# Substitutions in a nanobody against a Rotaria DRBM protein

A phenylalanine in a loop, just ahead of a strand rich in charged residues, was the most distinctive feature of the site studied here. It belonged to the target, a DRBM domain-containing protein from Rotaria, and the sequence used may represent a single domain. The binder was a nanobody (VHH). No binding measurements entered this work; every structure and outcome was computed.

Target sequence: MQQASPIKVINDLARRNKIFVEYRLEKESGPAHAKIYTVRLYVGDKDYVGTERSIKLAQRAAAQLALDDHRNLLITNNYDQDISQTNGKIYS

Starting nanobody: QVQLQESGGGLVQAGGSLRLSCVASGRTDGLNRFVWFRQAPGKERKFVAAIEGEMLFYAESVKGRFTISRDNAKNTVHLQMNSLKPEDTAVYYCHSRDEYTDDPYWGKGTQVTVSS

Backbone model:
């Protein structure tokens, strides 16, 4: 596994490149004892979806997908405005 | 105890302009970041523009055409939409999150329809 959380890496990358980042809980599904959470991560014009058995795991899955795509983010969004730091919390 | 209310949507011909407003009411002192999303029928909700302090963010598809601004005295955020295209047709949602509690808030949305 990575030494740094994909969430932290993506948030830091977005901050350095002035890219909008926000995590949104999109839905909860499944029975109460086996809930599945879908999180959508917005990174500029792009979004990434993680679906996992906890909100944190779903966030990490979405962030990992964004990290896998990170070269395109750097090239595409270098002209954007200043980016605020976020806590990385998800909408409920 | 926060309410966001969008207004200013409507029907407009391609090339036209609309100005959306989002008025925040209630306990608004923690709302530092406002975001516009839009959702076309049958599609996912997509980022459009955001304002946080003096920082402005735009989706690539709207850069140069849309301008986000904030009137802090009235707790109102505006989205000026120029050179509108049929693909801008969507329900536009105002979104914010309290920076202290991390609670999210959404408006009910306002319909924008751009005819060719």
């Amino acid at each position: 596994m990575q030494q740094a959380s994909p969430i932290k890496v993506i948030n830091d990358l977005a901050r350095r490149n002035k890219i909008f980042v926000e995590y949104r809980l999109e839905k909860e599904s499944g029975p109460a004892h086996a809930k599945i959470y879908t999180v959508r991560l917005y990174v500029g014009d792009k979004d990434y979806v993680g679906t996992e058995r906890s909100i944190k795991l779903a966030q990490r899955a979405a962030a990992q997908l964004a990290l896998d795509d990170h070269r395109n983010l750097l090239i595409t969004n270098n002209y954007d405005q200043d980016i605020s730091q976020t806590n990385g919390k998800i909408y409920s | 105890q926060v309410q966001l209310q969008e207004s200013g949507g409507g029907l407009v011909q391609a090339g036209g302009s609309l100005r959306l407003s989002c008025v925040a009411s209630g306990r608004t002192d923690g709302l530092n970041r406002f975001v516009w999303f839009r959702q076309a029928p049958g599609k996912e909700r997509k980022f459009v523009a955001a304002i946080e302090g003096e920082m402005l963010f735009y989706a690539e598809s709207v850069k140069g055409r849309f301008t986000i601004s904030r009137d802090n005295a009235k707790n109102t955020v505006h989205l000026q939409m120029n050179s509108l295209k049929p693909e801008d047709t969507a329900v536009y949602y105002c979104h914010s999150r309290d920076e202290y509690t991390d609670d999210p808030y959404w408006g009910k949305g306002t319909q924008v329809t751009v005819s060719s």

Residues were numbered sequentially along each chain, not by an antibody scheme. Each step made substitutions in the working design, meaning the highest-ranked nanobody up to that point, and was judged against it.

Step 1. The substitution R33->H replaced an arginine in CDR1, whose contacts were unknown because the starting nanobody could not be placed reliably on the target. The variant ranked lower and was set aside. Its placement was also uncertain, so no contact could account for the difference.

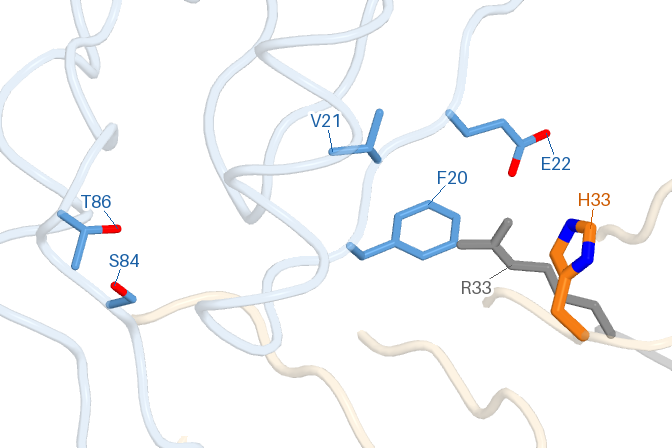
R33->H near target F20, V21 and E22, with the old side chain in gray, the new one in orange and target residues in blue. Throughout, dashed lines are the polar contacts of just the one model drawn; the text counts only contacts that most of the models share.

Step 2. In CDR2, F57->Y added a hydroxyl to a ring that likewise had no known partners. This nanobody was predicted to bind better and became the working design. It adopted a well-defined pose, with Y57 lying against the target loop at K18, I19 and F20. A ring with a polar tip may suit this partly charged, partly hydrophobic patch, although no specific hydrogen bond explained the gain.

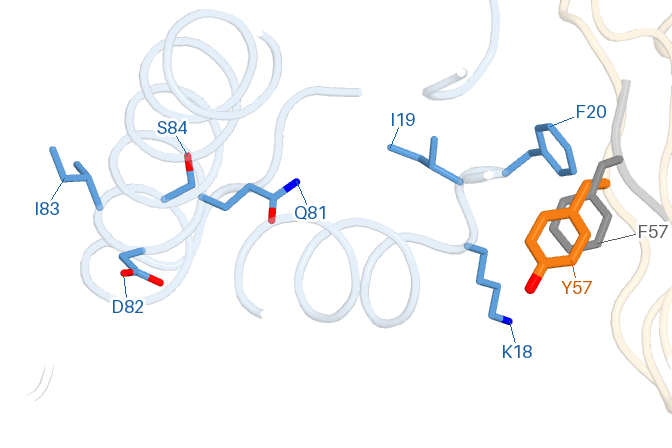
F57->Y beside target K18, I19 and F20.

Step 3. R33->Y and Y57->L were made together. Binder R33 had rested on target F20, hydrogen-bonded to the V21 backbone and formed a salt bridge with E22, while binder Y57 had covered the loop. By the model, the pair was far less likely to bind, and it was dropped. No dependable pose remained. Losing the charge at 33, the ring at 57 or both could have been responsible.

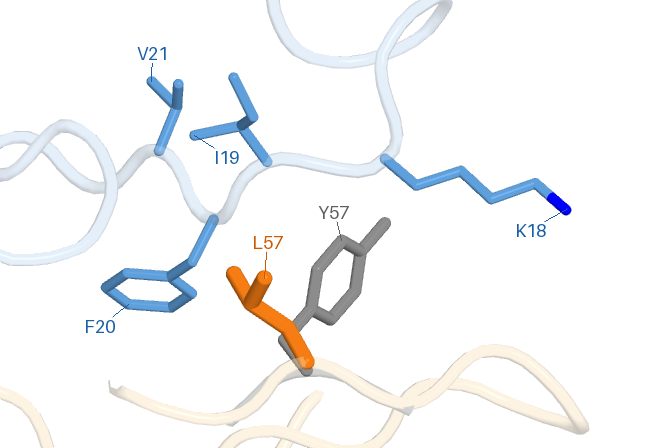
Y57->L, overlaid on the earlier design's pose, with target K18, I19, F20 and V21.

Step 4. V35->R changed a CDR1 valine that sat against target F20. The substitution was computed to be highly unfavorable, and valine stayed. The nanobody no longer had a clear position on the target, probably because a long, charged side chain fitted poorly where a small hydrophobic one had met the aromatic ring.

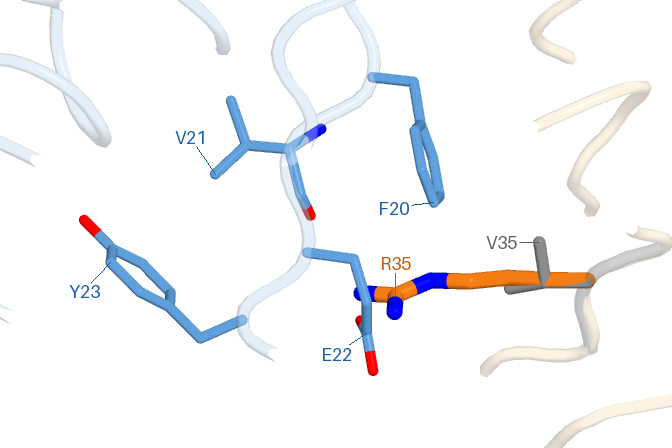
V35->R, superimposed on the earlier design's pose, with target F20, V21, E22 and Y23.

Step 5. A59->R lengthened a CDR2 residue that had only grazed target D45. It was expected to enhance affinity greatly and was carried forward alongside Y57. R59 now lay against D45. Greater reach and a positive charge near an acidic residue were plausible reasons, although the modelled contact was not a salt bridge.

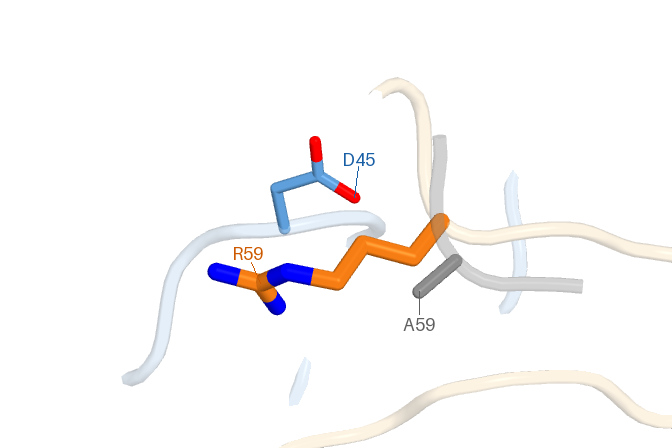
A59->R with target D45.

Step 6. M55->E put an acid in place of a CDR2 methionine that had no lasting contact with the target. Predicted binding was essentially unchanged, and the working design kept methionine. E55 found no regular partner either, which probably explained why such a different side chain mattered so little.

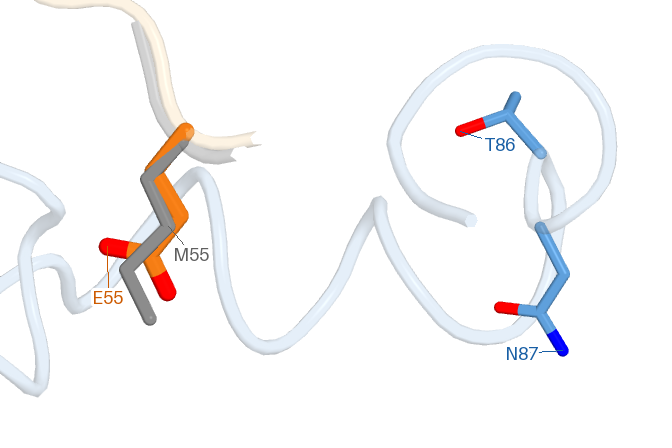
M55->E with target T86 and N87.

Step 7. M55->V was combined with R97->Y in CDR3. Binder M55 had no steady partner, whereas R97 had made a salt bridge with target E22 and a hydrogen bond to the backbone of target Y23. The variant was predicted to bind worse and was not kept. Neither new residue engaged the target consistently, and the pose shifted. The loss of the arginine's polar contacts seemed the likelier cause, but the valine was never tested alone.

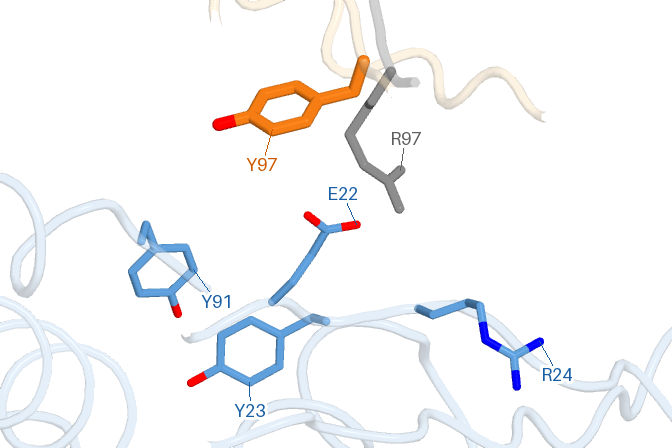
R97->Y with target E22, Y23 and R24.

Step 8. R33->F placed a nonpolar ring where the binder's arginine had touched target F20, the V21 backbone and E22. It ranked far lower, leaving the working design as it was. The model could not settle on a pose. Phenylalanine might in principle stack on F20, but its side chain can neither donate a hydrogen bond nor pair with an acid, which probably mattered more.

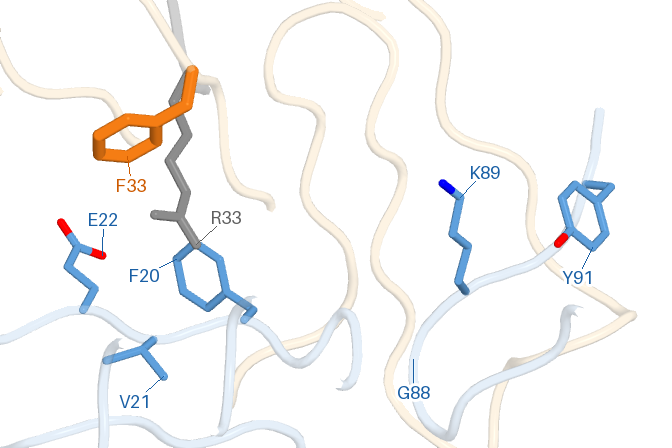
R33->F beside target F20, V21 and E22.

Step 9. Y57->T exchanged the CDR2 tyrosine lying on target K18, I19 and F20 for a smaller residue that also carries a hydroxyl. The substitution was expected to reduce affinity sharply and was discarded. With threonine, the binding geometry became uncertain. A hydroxyl alone was apparently no replacement for a ring broad enough to span the loop.

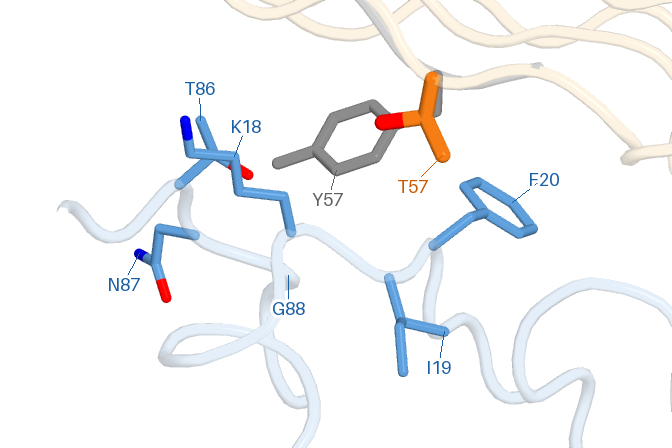
Y57->T, placed on the earlier design's pose, with target K18, I19 and F20.

Step 10. R59->H altered the CDR2 arginine that rested on target D45. The model judged this variant much less likely to bind, so R59 remained. H59 still lay against D45, and the contacts therefore did not explain the drop. Histidine is shorter and mostly uncharged at neutral pH, so weaker attraction to the acid may have contributed.

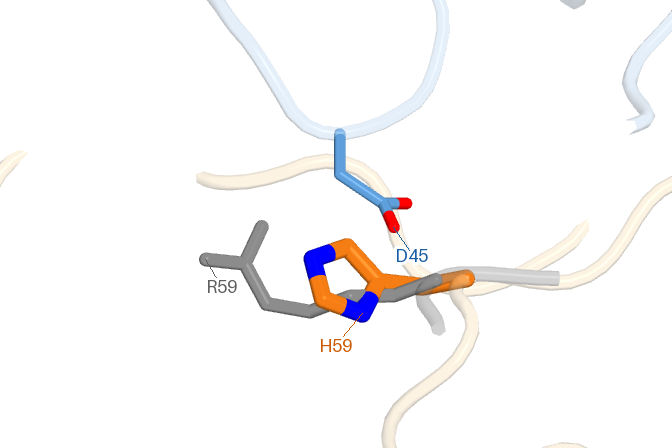
R59->H with target D45.

Step 11. M55->E was paired with R97->K. Binder M55 still lacked a regular contact, and R97 held target E22 and the Y23 backbone. The combination ranked higher, and both substitutions entered the working design. K97 kept the backbone hydrogen bond and lay against E22, though without the salt bridge, while E55 brushed target K18. Since M55->E alone had made no clear difference in step 6, the gain probably depended on the lysine, by itself or together with E55. The contacts did not show why lysine should be preferred to arginine.

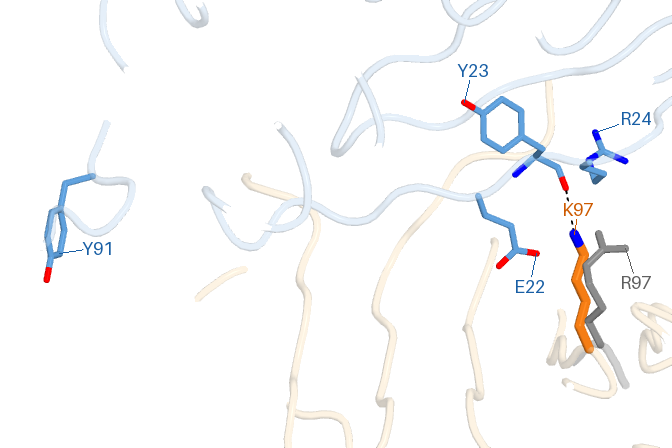
R97->K with target E22, Y23 and R24.

Step 12. R33->E reversed the charge of the CDR1 residue that met target F20, V21 and E22. The variant was predicted to bind far worse and was rejected. No reliable pose emerged. Glutamate would be expected to repel target E22, and it could not donate the hydrogen bond that arginine had made to the V21 backbone.

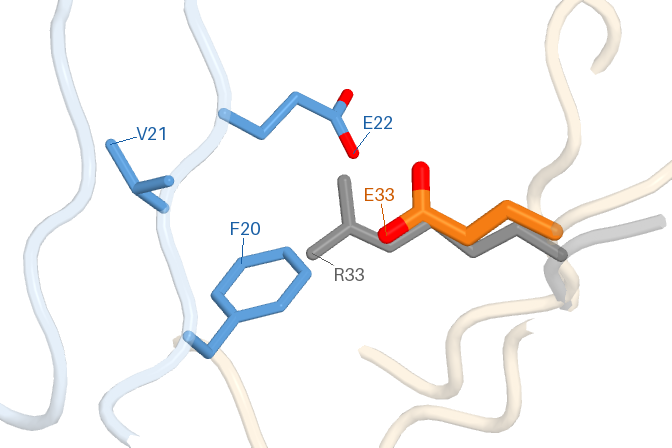
R33->E near target F20, V21 and E22.

Step 13. R33->W introduced a large aromatic side chain where arginine had linked target F20, the V21 backbone and E22. This was computed to be unfavorable, and arginine was retained. W33 still rested on F20 and hydrogen-bonded to E22, but the salt bridge and the backbone bond were gone. Its indole NH probably let tryptophan do part of the arginine's job, which phenylalanine could not.

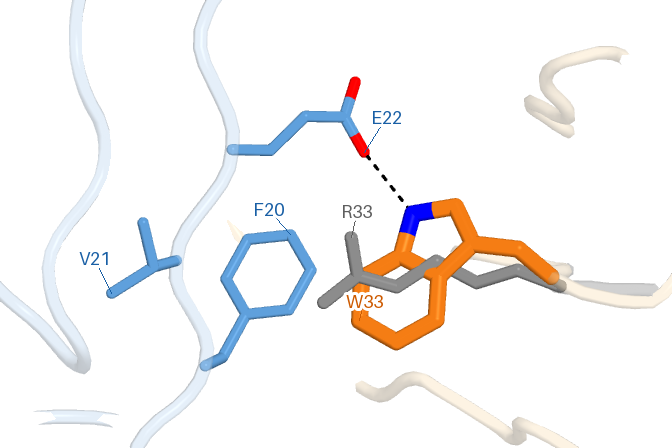
R33->W with target F20, V21 and E22.

Step 14. R33->S tried a small polar residue in place of the same arginine, which reached target F20, V21 and E22. A large reduction in affinity was expected, and the working design stood. S33 made no consistent contact with the target. Serine can donate a hydrogen bond, but it was presumably too short to reach these partners.

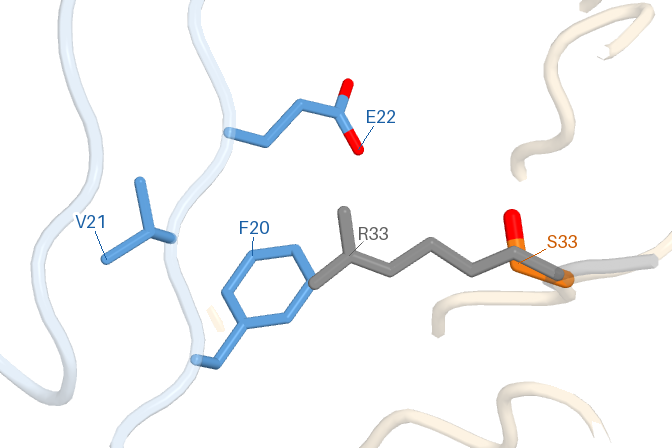
R33->S alongside target F20, V21 and E22.

Step 15. K97->Q and D102->G both fell in CDR3. Binder K97 had touched target E22 and the Y23 backbone, while D102 had no stable partner. The pair ranked lower and was left behind. Neither Q97 nor G102 held on to the target, and binder R45 no longer sat near the like-charged target R24. Losing the lysine's contacts was a plausible cause, though extra loop flexibility from glycine could not be excluded.

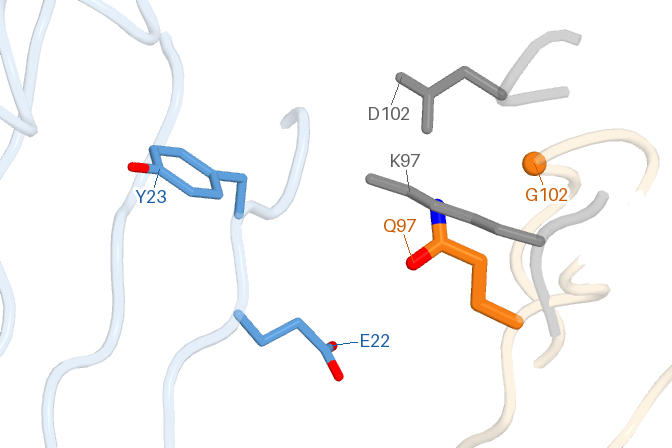
K97->Q and D102->G with target E22 and Y23.

Step 16. R59->A returned the CDR2 residue lying on target D45 to its original alanine. By the model, the reverted nanobody was less likely to bind, so R59 was kept. A59 only skimmed D45. Elsewhere, binder F47 gained a contact with target G44, and binder R45 was no longer close to target R24. Neither change appeared to make up for the missing arginine, in agreement with step 5.

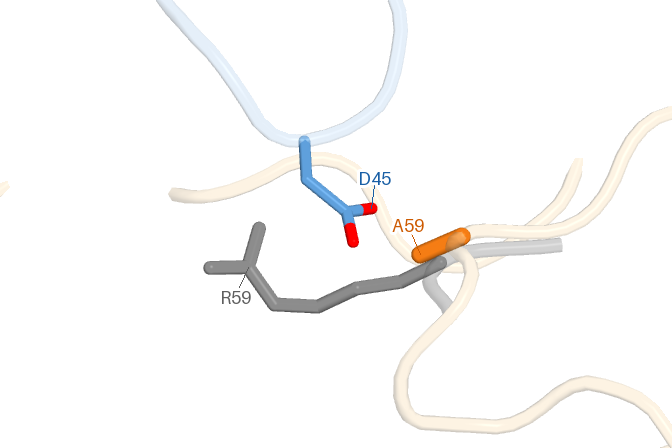
R59->A with target D45.

Step 17. Y57->E put an acid where the binder's tyrosine had covered target K18, I19 and F20. It was computed to be strongly unfavorable and was not adopted. The nanobody could no longer be positioned with confidence. Any attraction to K18 apparently failed to compensate for removing the ring from the hydrophobic I19 and F20.

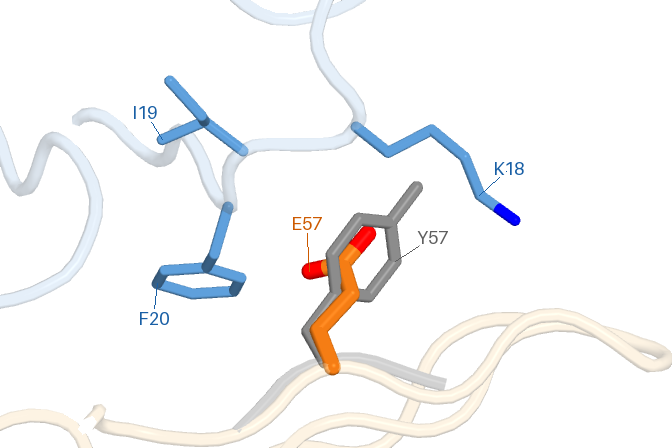
Y57->E, overlaid on the earlier design's pose, with target K18, I19 and F20.

The best design overall was the one from step 11, carrying M55->E, F57->Y, A59->R and R97->K. It ranked far higher than the starting nanobody, and its interface was predicted with confidence.

Final nanobody: QVQLQESGGGLVQAGGSLRLSCVASGRTDGLNRFVWFRQAPGKERKFVAAIEGEELYYRESVKGRFTISRDNAKNTVHLQMNSLKPEDTAVYYCHSKDEYTDDPYWGKGTQVTVSS

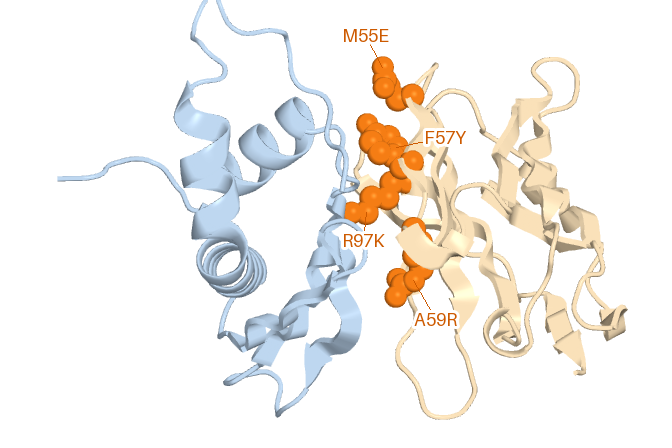
The whole final complex, with the target in pale blue, the binder in pale orange and side chains that differ from the start as orange spheres.

The predictions favored a binder that surrounded target F20, as binder R33, V35, F37, F47, A50 and Y57 did in the final model. Position 57 did best with tyrosine, which outranked phenylalanine and far outranked threonine and glutamate. At position 35, the small hydrophobic valine was strongly preferred to arginine. The framework extended the interface through positions that were never varied: binder F37 and the R45 backbone met target Y42, binder E44 formed a salt bridge with target R40, the backbone of binder E60 bonded to target D45, and binder W106 lay on target R24. Like charges also remained close, with binder E44 near target E26 and binder R45 near target R24, and their cost was not tested directly.

Facing the target's acidic E22 and D45, the predictions favored long, positively charged side chains. These were arginine at 33, which joined F20, the V21 backbone and E22; lysine at 97, against E22 and the Y23 backbone; and arginine at 59, against D45. Position 55 lay at the margin and accepted methionine or glutamate. By the model, the changes to avoid were neutral or acidic residues at 33, loss of the ring at 57, a bulky charge at 35, and removal of the positive charge at 59 or, less certainly, at 97.